Engineer: The target is a halobacterial response regulator with CheY-like receiver, AAA-type ATPase and DNA-binding domains. Its sequence, possibly a single domain, is: MATSSIDEPRVLIVDDEEPIADLYQHHLSDSYDVRKGYGGEEALEKVDETVDVVLLDRRMPDLSGDEVLTRIRAKDFDCRVVMVTAVNPEADIVEMPFDDYLNKPVEKDTLLDAVAHQLTVRSTARRFRN

The starting nanobody is: QVQLVESGGGVVQAGGSLRLSCAASGSDISLYNIAWYRQAPGNVRRLVAAIFRSGGITNYEDSVRGRFTISRDNAENTVSLQMNSLKPEDTAIYYCNVKTYAGRSARSEDSWGQGTQVTVSS

Structure prediction before any mutation:
């Protein structure tokens, strides 16, 4: 069940391939407040305390998803980060502070399930921190 | 919360094989990213292998790649670590746990079980 908080859950999609970001937005817009960033720098401009879930591509030409993840965590935002990429994880990614990892291509139901799961876990954690 | 119990450890000669099992109760293991960790005496606990929730994507520490295989059996509610070509350097207590960054404060502490001892003699 999606959260029933005061604000609708917000999902930031980050992928430099605009048709992919648009497809994910299309899949998610019936349930969530969706923002898009078409690159790593744009993602950092758009992420803030209001974003609940980030769907983050790893390979982007301006700033990699790995670097974006590092910077998001350095800012101590309470968002969940799901890596979404065509690349199988290498040993160096295993220790990085993401919450899940999806391999492209991602079907609609898989995308919806991943987002819903992260929102459920996030909602519980927010209640206990106050 | 899911509870995870490790088993399958033992004493084995170098070059031998062991299969470790991580059995879940209280929840469905398919809901979690699961990892095996190991801790040698006097060392910190280190990640060995991980299997991600979505699609069974796996990853391995460099020193075990090609020798160890992590797999998930949702019907049996388990995650396994097949360890082949074992070396004395693999001697450690092996733990399984949920791989998560819940809390995002770099203090994502999950409950650790007792682990299962693997001892590889030369």
């Amino acid at each position: 069940m999606a959260t029933s908080s005061i604000d609708e859950p917000r999902v930031l999609i980050v992928d430099d391939e605009e048709p992919i970001a648009d497809l994910y937005q299309h899949h998610l817009s019936d349930s969530y407040d969706v923002r898009k960033g078409y690159g790593g720098e744009e993602a950092l401009e758009k992420v803030d305390e209001t974003v609940d879930v980030v769907l983050l591509d790893r390979r982007m030409p301006d700033l990699s998803g790995d670097e974006v993840l590092t910077r998001i965590r350095a800012k101590d935002f309470d968002c969940r980060v799901v890596m979404v990429t065509a690349v199988n994880p290498e040993a160096d990614i295993v220790e990085m502070p993401f919450d899940d990892y999806l391999n492209k291509p991602v079907e609609k139901d898989t995308l919806l399930d991943a987002v819903a799961h992260q929102l459920t876990v996030r909602s519980t954690a927010r209640r206990f921190r106050n | 919360q899911v509870q995870l119990v490790e088993s399958g450890g033992g004493v084995v000669q170098a070059g031998g094989s062991l299969r470790l099992s991580c059995a879940a109760s209280g929840s469905d293991i398919s809901l979690y990213n699961i990892a095996w960790y190991r801790q040698a005496p006097g060392n910190v606990r280190r990640l060995v292998a991980a299997i991600f929730r979505s699609g069974g994507i796996t990853n391995y520490e460099d020193s075990v790649r090609g020798r160890f295989t992590i797999s998930r059996d949702n019907a049996e509610n388990t995650v396994s670590l097949q360890m082949n070509s074992l070396k004395p350097e693999d001697t450690a207590i092996y733990y399984c746990n949920v791989k998560t960054y819940a809390g995002r404060s770099a203090r994502s502490e999950d409950s650790w079980g007792q682990g299962t001892q693997v001892t590889v003699s030369s």

Which site is involved?

Analyst: It spans the target's strand at D100 to N103, the neighboring stretch from P89 to D99, the region around D76, and the helix from H117 to R129. Numbering is sequential along each chain, with no antibody scheme. Every structure and outcome here is computed, and none is confirmed by experiment.

Engineer: What does N59D in CDR2 do?

Analyst: The starting nanobody has no reliable placement, so N59 has no assignable partners. The candidate ranks worse and is dropped. Its placement is also uncertain, so contacts cannot explain the result.

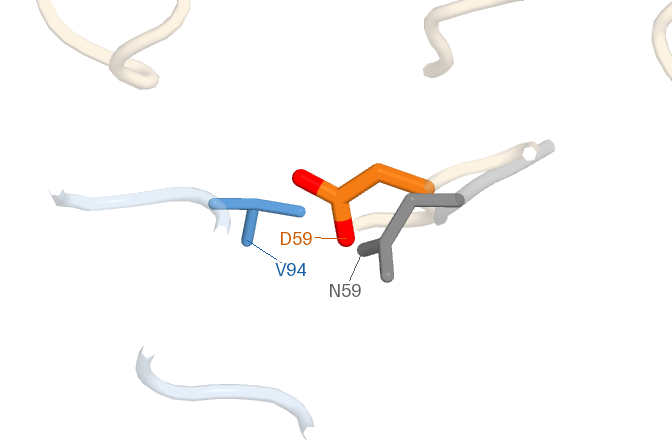
N59D near target V94, with the old binder overlaid on the new pose; close-ups show the old side chain gray, the new one orange and target residues blue. The close-ups each come from a single predicted structure, whose polar contacts are dashed; a bond that most other predictions lack is treated as absent in the text.

Engineer: And R53S, also in CDR2?

Analyst: R53 likewise has no dependable contacts. The mutation is a predicted gain and becomes the running best. S53 hydrogen-bonds to target D100, suggesting that a small hydroxyl fits where a long arginine does not.

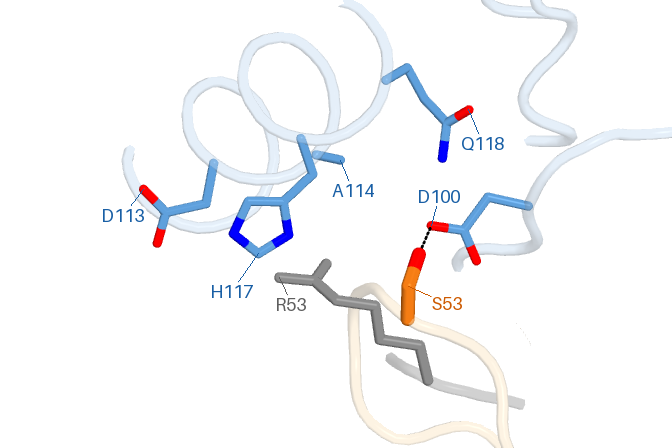
R53S with target D100, D113, A114, H117 and Q118.

Engineer: What about adding N59D together with E109Y in CDR3?

Analyst: N59 now bonds to the backbone of target E90 and rests against target V94, while E109 has no consistent partner. The ranking is about level, so neither mutation is kept. D59 only grazes target P89 through I93, and Y109 finds no steady contact. The pose moves: binder Y37 gains a bond to target E95, while binder Y101 loses one to target R73. Such trades may cancel out.

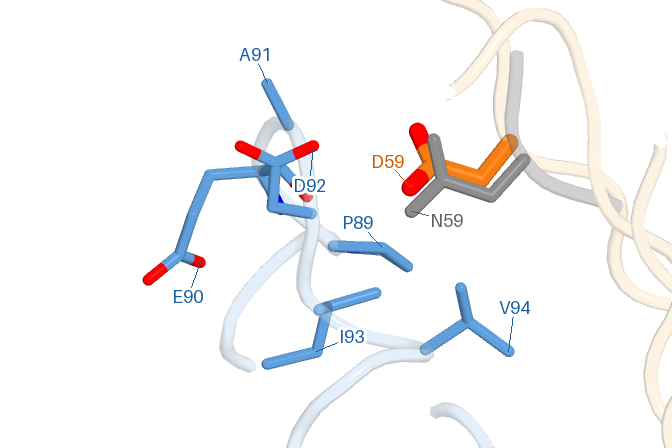
N59D with target P89 through V94.

Engineer: How do T100L and A102L in CDR3 fare?

Analyst: Neither original residue touches the target steadily. Predicted affinity rises, and both mutations join the running best. In a shifted pose, both leucines meet target F128, and binder L102 also lies against target A125 and bonds through its backbone to target R129. Binder Y101 exchanges its bond to target R73 for a backbone bond to target R80. Covering the helix's nonpolar face probably helps, though neither leucine can be credited alone.

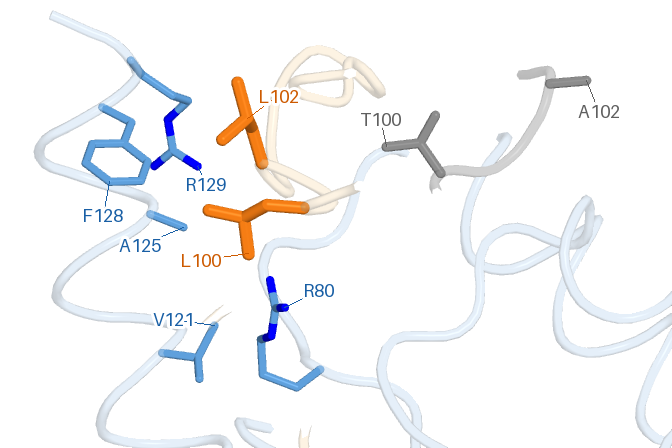
T100L and A102L with target R80, V121, A125, F128 and R129, the old binder overlaid on the new pose.

Engineer: What does N59D do on this background?

Analyst: Here N59 touches target P89 and bonds to the backbone of target E90. The mutation is computed to be unfavorable and is discarded. D59 contacts target P89 and V94 without that bond. Aspartate lacks asparagine's side-chain donor, and its charge may suit this acidic stretch poorly.

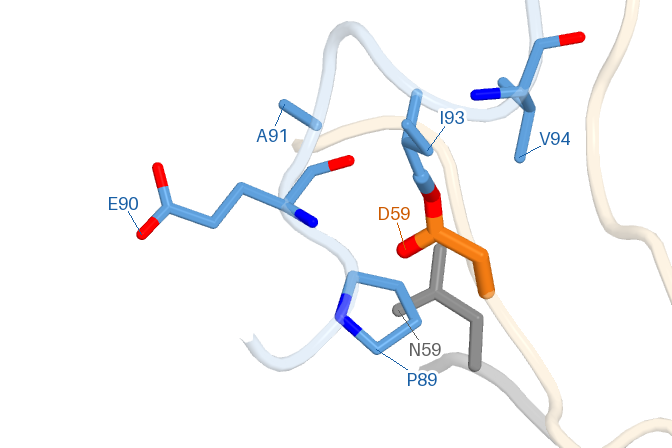
N59D with target P89, E90, A91, I93 and V94.

Engineer: And I57T in CDR2?

Analyst: I57 lies against target Y101 and N103. This candidate ranks far better and becomes the running best. T57 touches target P89 and Y101 and hydrogen-bonds to the backbone of target Y101 and N103. Threonine keeps a branched shape while adding a hydroxyl, which likely satisfies the strand's exposed backbone. Binder R104 also gains a bond to the backbone of target D76.

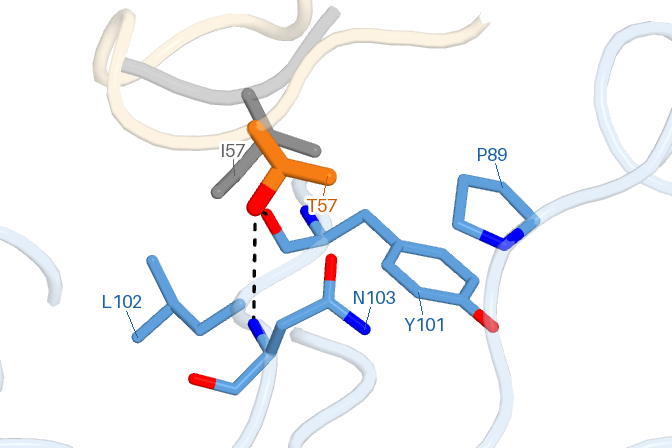
I57T with target P89, Y101, L102 and N103.

Engineer: What happens with Y32L in CDR1?

Analyst: Y32 only brushes target F128. The result is a large predicted loss, so tyrosine stays. L32 has no lasting contact, and nearby bonds rearrange: binder N33 switches from the backbone of target F98 to that of D99, and binder S53 loses its bond to target Q118 while gaining one to D100. The ring may brace the binder's loops, since its direct contact explains little.

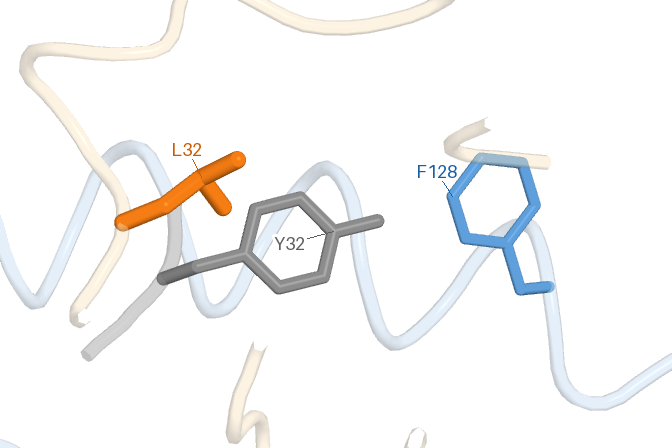
Y32L with target F128.

Engineer: What about S53R, restoring the original residue?

Analyst: S53 sits against target D100, bonds to it through its own backbone, and also bonds to target H117 and Q118. Predicted affinity falls sharply, and serine is retained. R53 forms a salt bridge with target D113 and leans on H117, but binder S30 loses its bond to target H117, and binder L31 leaves target V121 and T124. Arginine seems too long for this spot and may displace CDR1.

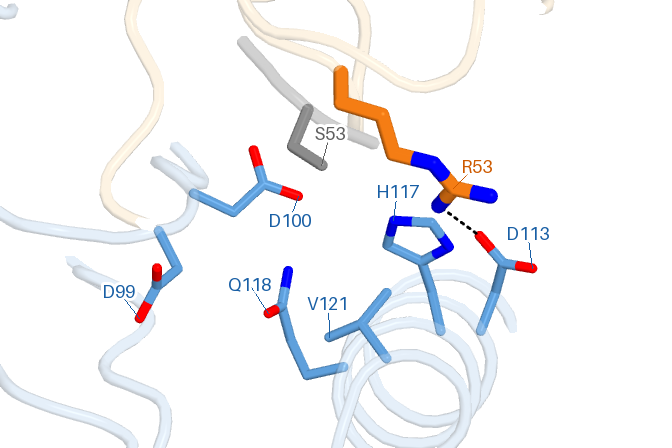
S53R with target D99, D100, D113, H117, Q118 and V121.

Engineer: How does the candidate with N59H and L102F compare?

Analyst: N59 touches target P89, while binder L102 contacts target A125, F128 and R129. The candidate is expected to be a much weaker binder and is set aside. H59 bonds to the backbone of target P89 and meets E90, A91 and V94, but F102 keeps only target A125. The lost helix contacts may be responsible, though this pair alone cannot separate the effects.

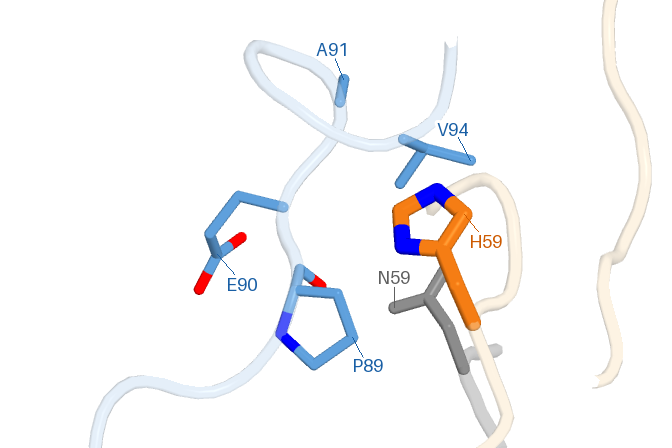
N59H with target P89, E90, A91 and V94.

Engineer: And L31H in CDR1 with S105R in CDR3?

Analyst: L31 covers target V121, T124 and F128, and the backbone of S105 bonds to target D76. Together the mutations rank worse, so neither is kept. H31 retains target V121 and T124, bonding to the latter, but loses F128. R105 merely skims target R73 and K75. Binder R104 gains a salt bridge to target D76 but loses its backbone-mediated bonds there and its bridge to target E49. Either mutation could account for the decline.

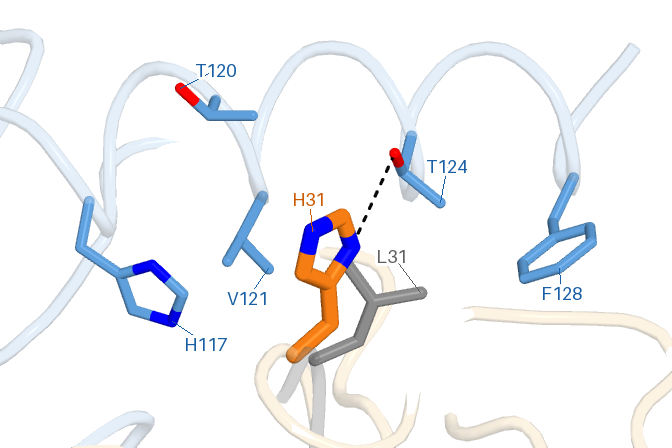
L31H with target H117, T120, V121, T124 and F128.

Engineer: What does L102F do alone?

Analyst: Binder L102 rests on target A125 and F128, with a backbone bond to R129. The mutation is computed to be strongly unfavorable, and leucine stays. F102 again holds only target A125, and binder L100 also loses target F128. The ring is probably too bulky here. This mutation suffices for a large predicted loss, leaving the effect of N59H unresolved.

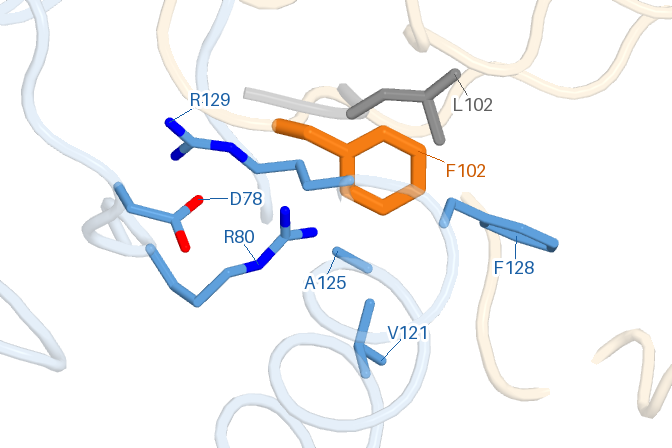
L102F with target D78, R80, V121, A125, F128 and R129.

Engineer: What about S30T in CDR1?

Analyst: S30 bonds through its backbone to target H117. Predicted affinity is essentially unchanged, and the running best stands. T30 makes the same bond, which presumably depends little on an added methyl.

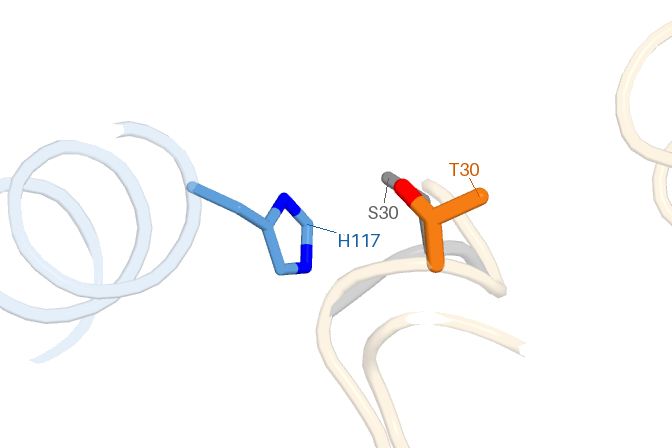
S30T with target H117.

Engineer: And R107L in CDR3?

Analyst: R107 makes only glancing contact with target R129. The candidate ranks far worse and is dropped. L107 has no steady partner, while binder S30, L31 and Y37 lose contacts with target H117, T124 and E95, respectively. Local contacts do not explain this, although an effect on loop shape is possible.

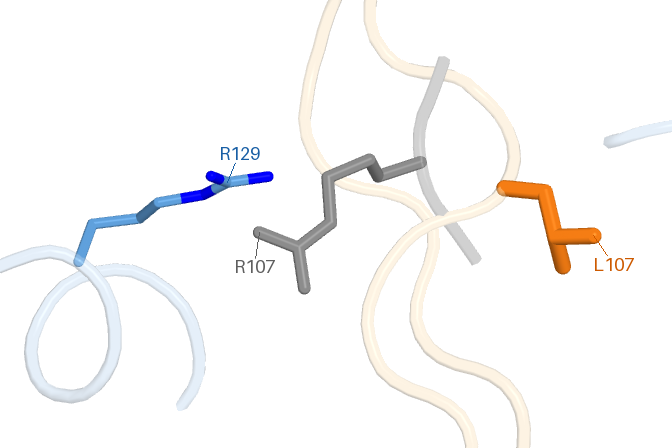
R107L with target R129.

Engineer: How does L31N fare?

Analyst: L31 spans target V121, T124 and F128. Replacing it brings a large predicted loss, so leucine remains. N31 reaches only target V121, and binder L100 and L102 lose their packing against the helix too. As the histidine candidate also suggests, this patch seems to prefer a nonpolar side chain.

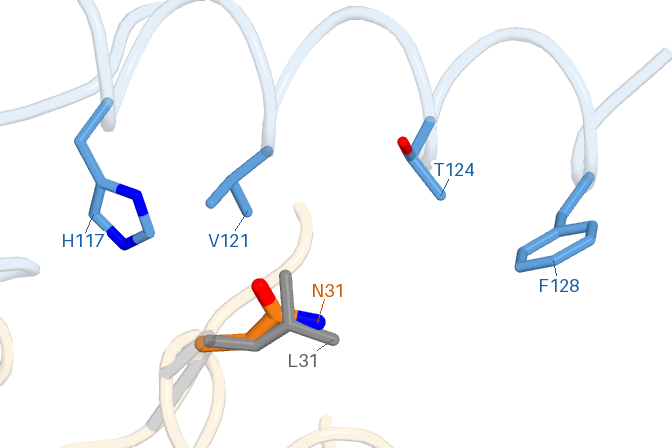
L31N with target H117, V121, T124 and F128.

Engineer: What about Y101G with R104H in CDR3?

Analyst: Binder Y101 lies against target R73 and P97, with a backbone bond to R80. Binder R104 forms a salt bridge with target E49, bonds to D76, and touches D78 and the like-charged R129. Predicted affinity falls steeply, and neither mutation is kept. The pose shifts, with G101 keeping only the backbone bond and H104 touching only target R73. Losing the ring's packing and the arginine's charge pairing could both matter, but their shares are unknown.

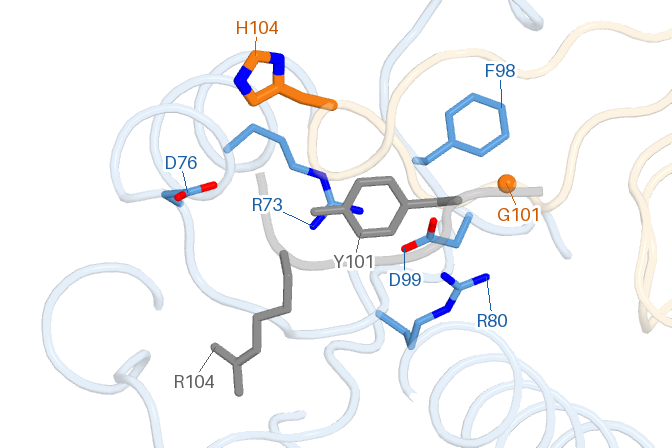
Y101G and R104H with target R73, D76, R80, F98 and D99, the old binder overlaid on the new pose.

Engineer: Which design is best overall?

Analyst: The one carrying R53S, I57T, T100L and A102L. It ranks far better than the start and has a confidently predicted interface. Its sequence is: QVQLVESGGGVVQAGGSLRLSCAASGSDISLYNIAWYRQAPGNVRRLVAAIFSSGGTTNYEDSVRGRFTISRDNAENTVSLQMNSLKPEDTAIYYCNVKLYLGRSARSEDSWGQGTQVTVSS

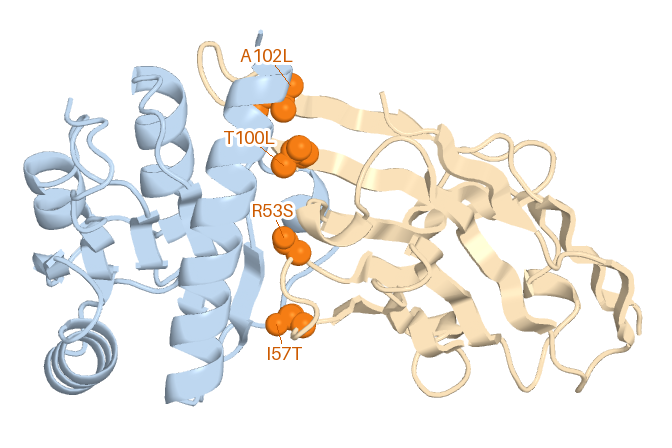
The final complex, with the target pale blue, the binder pale orange and side chains that differ from the start as orange spheres.

Engineer: What does this target want from a binder?

Analyst: The predictions favor small hydroxyl side chains in CDR2: serine at 53 beside target D100, H117 and Q118, and threonine at 57 against the backbone of the target strand. They also favor leucines at binder 31, 100 and 102, gathered around target F128 on the helix.

Binder Y101 and R104 appear to extend the interface through aromatic packing and pairing with acidic target residues, though they are only changed together. Binder L47, A50 and F52 cover target V94, and binder Y37 and K99 engage target E95, but no mutation probes those roles.

The predictions disfavor arginine at binder 53, phenylalanine at 102, a polar residue such as asparagine at 31, and aspartate at 59. They also favor keeping binder Y32 and R107: both hardly reach the target, yet leucine at either position brings a large predicted loss.